Client: The target is a DUF721 domain-containing protein from Bacteroidota.

Target sequence: MAQFKRSNEQSMGEALSQWLDRYRLRQGTDNSRVLQAWDEIMGPSVARQTSRKKVENGILVIQLDSAVVRKELLMMKGKIVSSINEHVGRNAIKDVQIF

Starting nanobody, numbered sequentially along its chain: DVQLVESGGGLVQPGGSLRLSCVASGFTFSRYAMGWVRQAPGKGLEWVSEIAAFGFALYADSVKGRFAISRDNAKNTLYLQMNRLKPEDTAVYYCARGEAKNGEYDYAGQGTQVTVSS

Folding the sequences together gives this model.
């Protein structure tokens, strides 16, 4: 049986996002966009190797499963920061740390 | 409206080289990771290489050191330089756009045939 979505219905995720924007959690909303940008710019293979990701104090923190990929990406941190911020549309992060 | 058009395939002898191109349209090419996948006769799809939006590249072990993926975001074009080709590289090669949400590619072109034979 198909579920009906009404045109004016607001989802729980949308309502929570609006609340967070109003009450001191706008950096969290930007943080969500940063985490999504990581997956989109890096592509399926790196996204699958990313075991943890978070944003703290304007720093994107990434944990990667492969030591070889981690070592190579550490040499490209500037390009990562620029690509993330360009994707988000503003200077959402100032650095990336890869473990 | 997403279009990916591969070219540059052909018949080549073992040890030879080919350069594949893929022209993209209908989306903001510079924001997406892109990849090459191939299908040998009678086989399933095999992942070959992938390149991040900013140029970081990954390769399957079977092609590492012989193939080089690159992109020109200003020309909306993806490339695969294939060197020291082997008969087992014979396949239809597809350009594909990355879709990280599913861990897959969501669009691919029609493919270009690469045949490595004496």

Consultant: The structures and binding effects here are computed estimates, which only experiments could confirm.

Client: Is the nanobody's R31Y mutant predicted to bind more tightly than the starting design?

Consultant: Yes, more tightly. Both arginine and tyrosine rest against the target's H87, on a helix. An aromatic ring may suit that histidine better than a flexible, charged chain does. R31Y joins the parent, the best design so far, on which each new mutant is built.

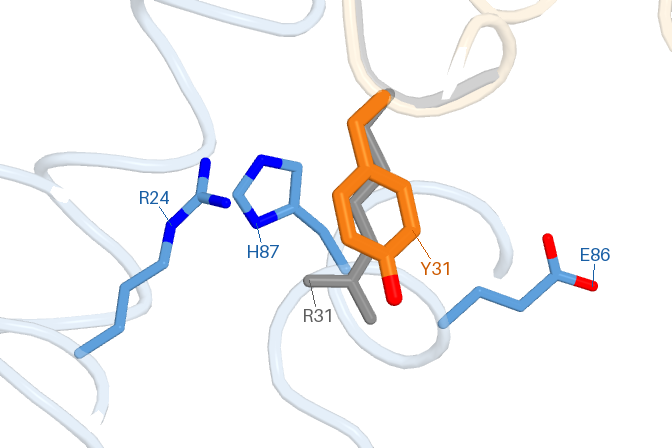
R31Y near target R24, E86 and H87, with the old binder overlaid on the new pose (old side chain gray, new orange, target residues blue). These views use one predicted model apiece and draw its polar contacts as dashes; the text counts only contacts that most of the models share.

Client: Does F56K reduce predicted binding?

Consultant: Yes, sharply. The binder's F56 lies against target V46, V69, E72, L73 and M76, a mostly hydrophobic helical surface. Lysine keeps only E72 and M76, and the pose shifts. Its salt bridge to E72 apparently cannot repay the lost packing.

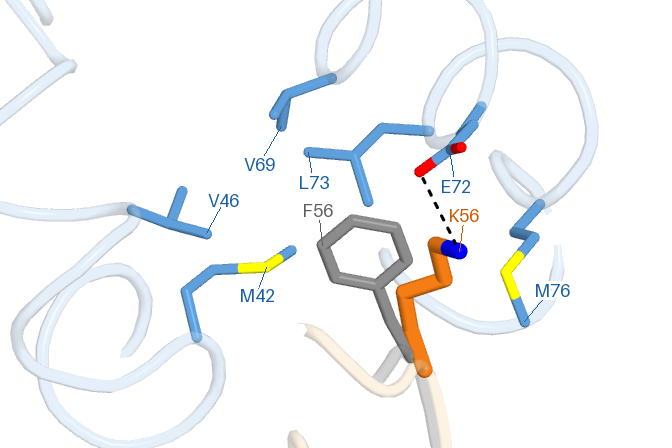
F56K with target M42, V46, V69, E72, L73 and M76.

Client: If the parent acquires E99R, which way would binding move?

Consultant: Probably nowhere; the prediction stays flat. Either side chain only grazes the target's P44, which may be why reversing the charge matters so little. The parent keeps E99.

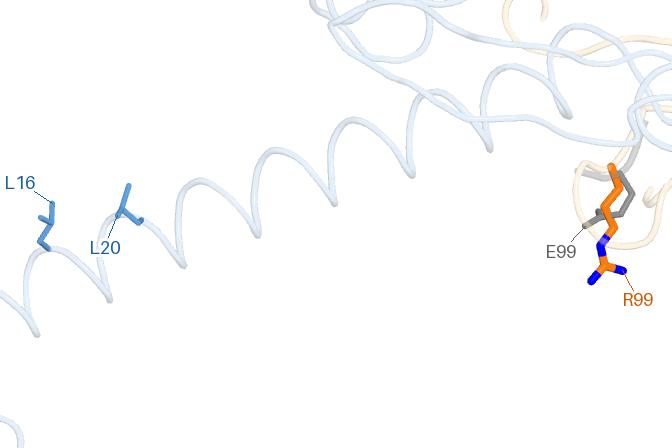
E99R with target L16 and L20.

Client: Imagine the parent with only A52W added. How would its affinity compare?

Consultant: Its predicted affinity is far lower. The binder's small A52 sits against target M42, whereas the tryptophan mutant has no reliably modelled placement. The ring is probably too large for the space.

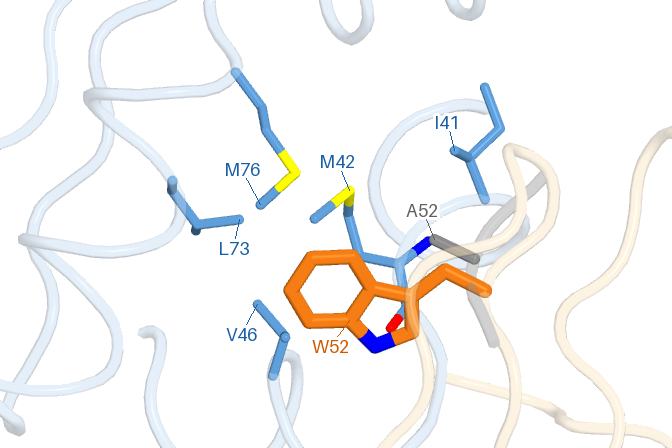
A52W with target I41, M42, V46, L73 and M76.

Client: True or false: A33G changes binding very little.

Consultant: False; predicted binding improves. Alanine and glycine both make a backbone-to-backbone hydrogen bond with target E40, so the contacts don't explain the gain. Removing the methyl group may ease the close approach of the chains. A33G is carried forward alongside R31Y.

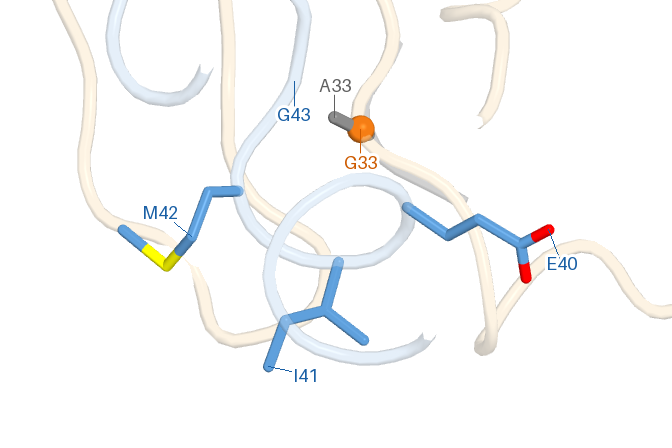
A33G beside target E40, I41, M42 and G43.

Client: Does the E50Y mutant bind more tightly than the parent?

Consultant: No; computed binding is much weaker. The binder's E50 fits against target G43, P44 and S45, where a loop leads into a helix, and hydrogen-bonds to both the backbone and side chain of S45. Tyrosine leaves the pose uncertain; its bulky ring presumably cannot stand in for the carboxylate.

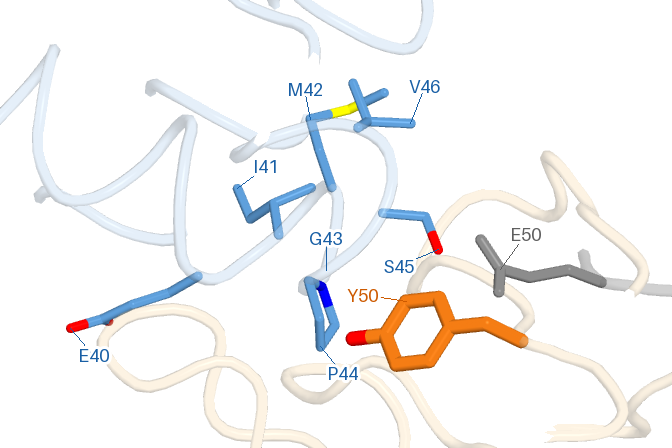
E50Y with the target stretch from E40 to V46.

Client: Does A100K reduce binding?

Consultant: Yes, it is predicted to. Alanine touches target E40, and lysine keeps that contact while reaching Q36 on the same helix. A positive charge beside glutamate looks attractive, but no salt bridge appears, and the contacts leave the loss unexplained.

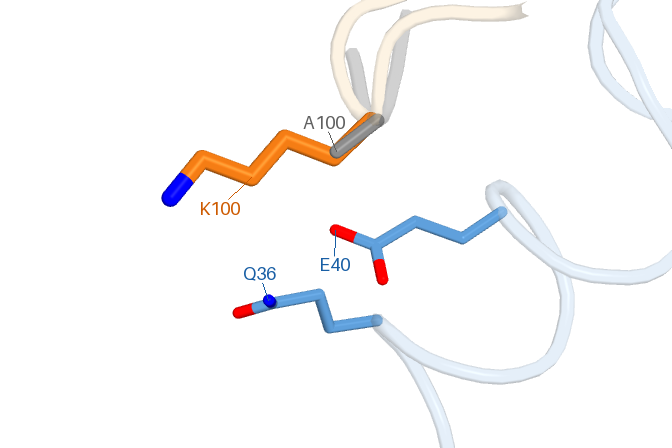
A100K with target Q36 and E40.

Client: Which direction would binding take with A52L?

Consultant: Steeply downward, by the prediction. Leucine touches target M42 as alanine does, but the binder's F56 loses target V46 and V69, although its Y31 gains target E86. Extra bulk at 52 seems to disturb the neighbouring hydrophobic packing.

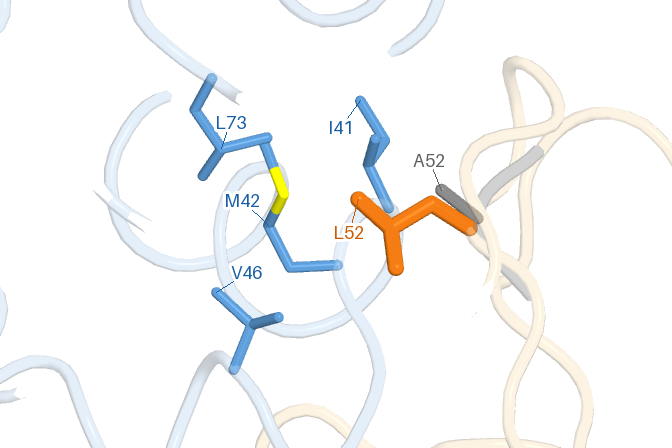
A52L with target I41, M42, V46 and L73, the old binder overlaid on the new pose.

Client: Suppose E104K is the only difference from the parent. How does affinity compare?

Consultant: Expected affinity is roughly unchanged. Glutamate lightly brushes target P44 and R48, and lysine brushes only P44, suggesting a peripheral position. The mutation is not kept.

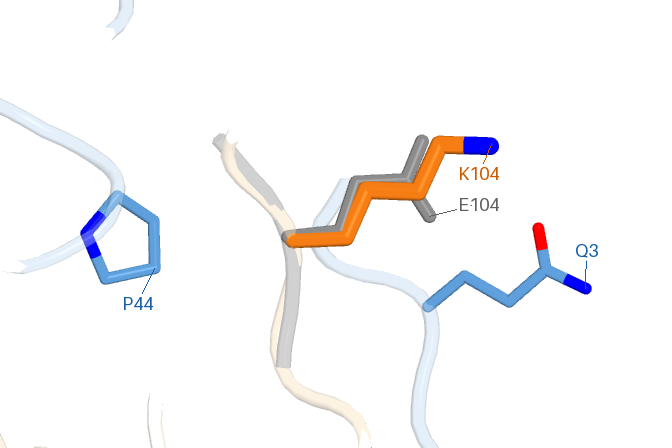
E104K with target Q3 and P44, the old binder overlaid on the new pose.

Client: True or false: E50D makes little difference to binding.

Consultant: False; modelled binding deteriorates. Aspartate preserves the hydrogen bonds to target S45 but loses contact with G43 and P44, while the binder's Y31 picks up target E86. Since the charge is the same, glutamate's extra methylene probably matters for reach and packing.

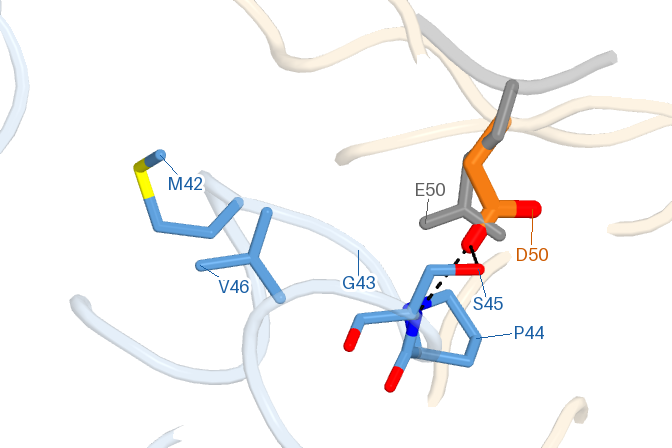
E50D with target M42, G43, P44, S45 and V46.

Client: Does A52I give tighter binding than the parent?

Consultant: No; predicted binding is far weaker. Isoleucine still meets target M42, but the binder shifts. Its Y31 gains target E86 and its G33 gains a backbone hydrogen bond to target I41, yet F54 loses target L73 and F56 loses target V46. As with leucine, a larger residue seems to dislodge aromatic packing.

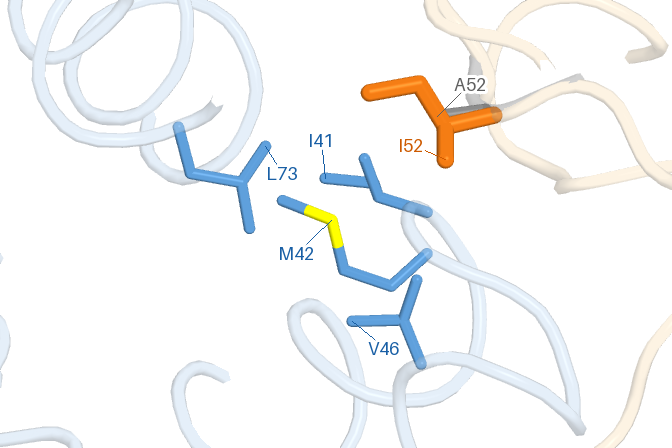
A52I with target I41, M42, V46 and L73.

Client: Does Y105F weaken binding?

Consultant: No, computed binding holds. Either ring lies against target P44, so the hydroxyl looks dispensable. Elsewhere, binder Y31 gains target E86 and binder E50 loses target G43. The parent retains Y105.

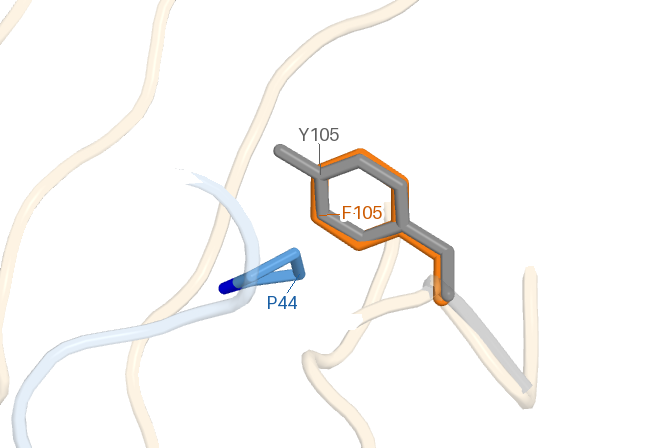
Y105F beside target P44.

Client: If the parent takes on A53K, where would binding go?

Consultant: Far downward, the prediction says. Lysine keeps alanine's packing and backbone hydrogen bond with target I41 and adds a salt bridge to target E86. However, the pose moves and the binder's F54 loses I41. Fitting in the long chain may cost more than the charge pair returns.

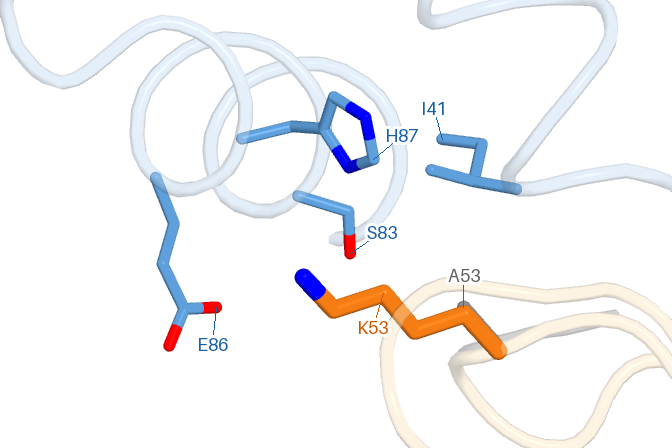
A53K with target I41, S83, E86 and H87.

Client: Picture the parent with just E104F. How would its affinity compare?

Consultant: It is predicted to be comparable. Phenylalanine trades glutamate's faint contacts with target P44 and R48 for one with Q3, near the target's N terminus. That brings no apparent benefit, so E104 stays.

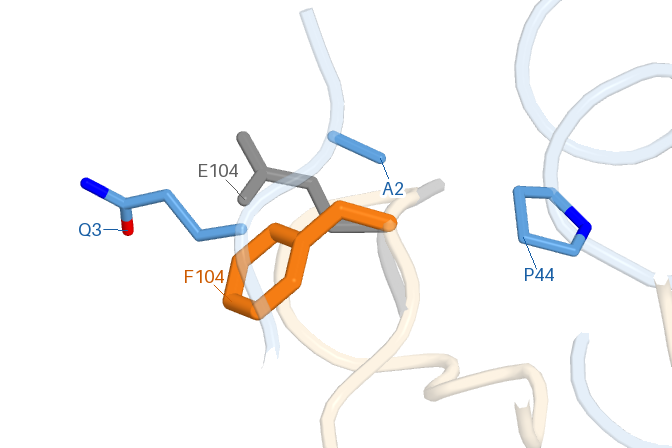
E104F with target A2, Q3 and P44, the old binder overlaid on the new pose.

Client: True or false: G33W leaves binding much as it is.

Consultant: False; predicted binding deteriorates badly. The binder's G33 hydrogen-bonds to the backbone of target E40, and with tryptophan no trustworthy pose emerges. Backbones this close probably leave no room for an indole ring.

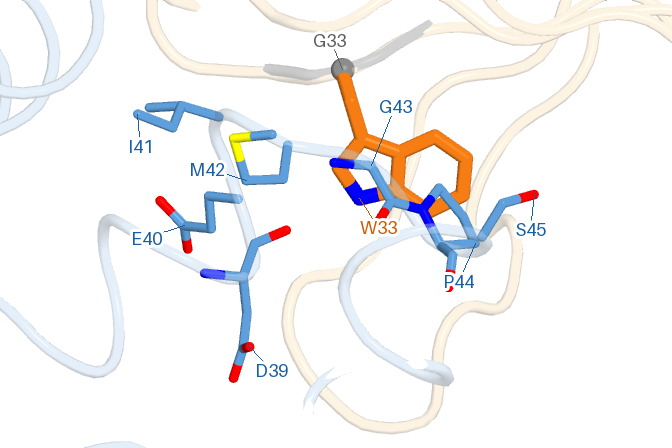
G33W overlaid on the parent's pose, with the target stretch from D39 to S45.

Client: Is the F56S mutant a tighter binder than the parent?

Consultant: No; it is modelled as much weaker. Serine hydrogen-bonds to target E72 but gives up the ring's packing against that residue and V46, V69, L73 and M76. Together with F56K, this suggests that a polar link to E72 cannot replace covering the hydrophobic patch.

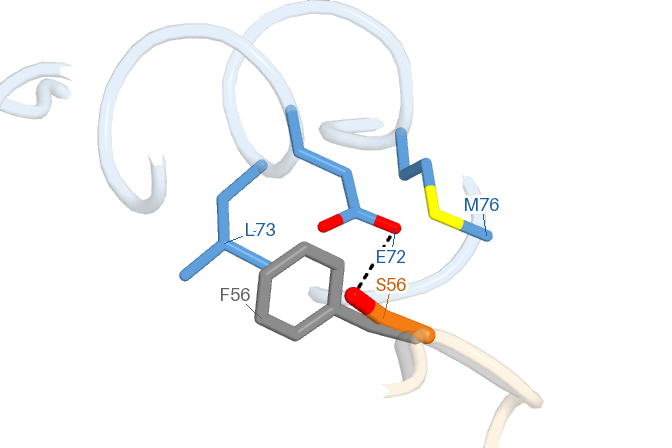
F56S with target E72, L73 and M76, the old binder overlaid on the new pose.

Client: Does G33S reduce binding?

Consultant: Yes, the predicted loss is large. Serine retains the backbone bond with target E40 and adds hydrogen bonds to the backbone of target E40 and G43, so the contacts alone don't account for it. Crowding, or the cost of burying a hydroxyl, is plausible, and crowding would also fit glycine's advantage over alanine and tryptophan.

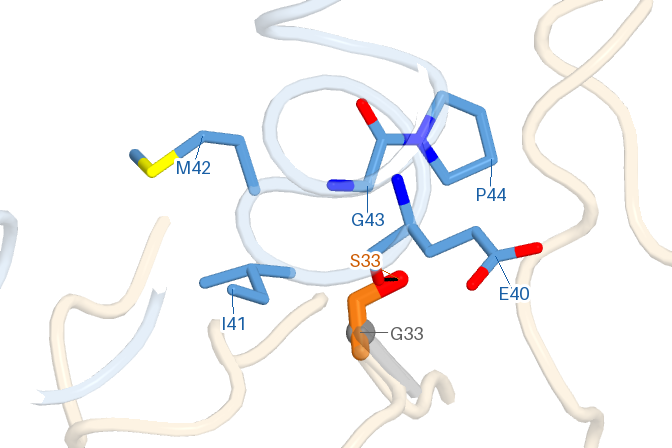
G33S with target E40, I41, M42, G43 and P44.

Client: With G103K added to the parent, which way would binding move?

Consultant: Upward, according to the prediction. Lysine keeps the hydrogen bond that glycine's backbone makes to target R48, and now also nestles against target A47 and R48. That added packing, plausibly from its long hydrocarbon stem, seems to outweigh the like charge of the target's nearby K53. G103K joins the parent.

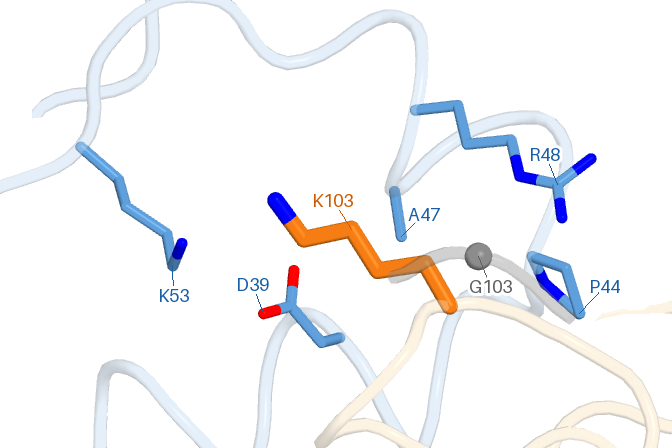
G103K with target D39, P44, A47, R48 and K53.

Client: Imagine this parent differing only by A53G. How would affinity compare?

Consultant: Computed affinity is about the same. Glycine loses alanine's packing against target I41 but keeps the backbone hydrogen bond, and the binder's G33 gains its own backbone bond to I41. These changes may offset each other, and A53 remains.

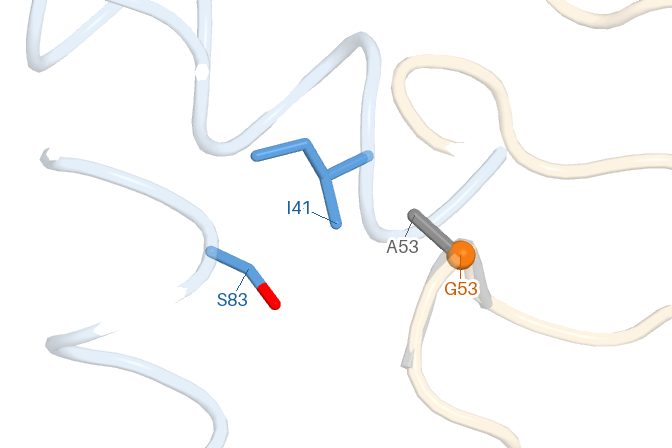
A53G with target I41 and S83.

Client: Which design comes out best overall?

Consultant: The R31Y/A33G/G103K nanobody, which has a confidently modelled interface and is predicted to bind far better than the starting design.

Its sequence: DVQLVESGGGLVQPGGSLRLSCVASGFTFSYYGMGWVRQAPGKGLEWVSEIAAFGFALYADSVKGRFAISRDNAKNTLYLQMNRLKPEDTAVYYCARGEAKNKEYDYAGQGTQVTVSS

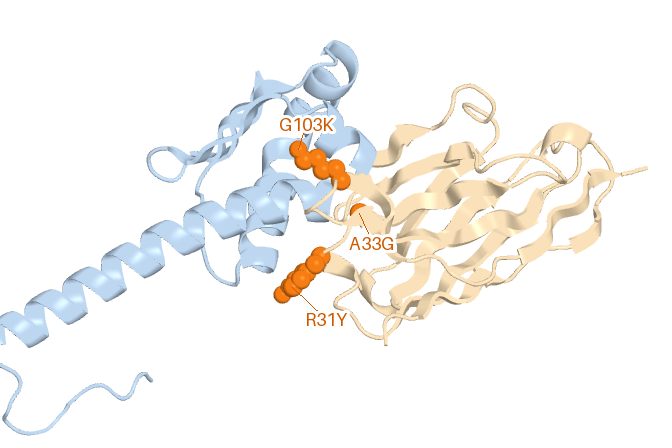
The final complex, with the target pale blue, the binder pale orange and the R31Y/A33G/G103K positions as orange spheres.

Client: What does this target want from a binder?

Consultant: The predictions favor aromatic cover for its hydrophobic helical surface. Binder F56 covers target V46, V69, L73 and M76. Binder F54 lies against target I41, M42, L73, M76, K79, I80 and S83, though no mutant tests it directly.

They also favor a close fit along target E40 to S45. On the binder, that means glycine at 33, alanine at 52, alanine or glycine at 53, and glutamate at 50 to reach G43 and P44 while bonding to S45. Around this core, they favor tyrosine at 31 against target H87 and lysine at 103 against target A47 and R48. Binder positions 99, 104 and 105 tolerate the mutations tried without benefiting.

The predictions argue against enlarging binder residues 33 or 52, putting lysine at 53 or 100, shortening E50 or making it aromatic, and replacing F56 with a polar residue. On this surface, a new salt bridge or hydrogen bond is not expected to make up for disrupted aromatic packing.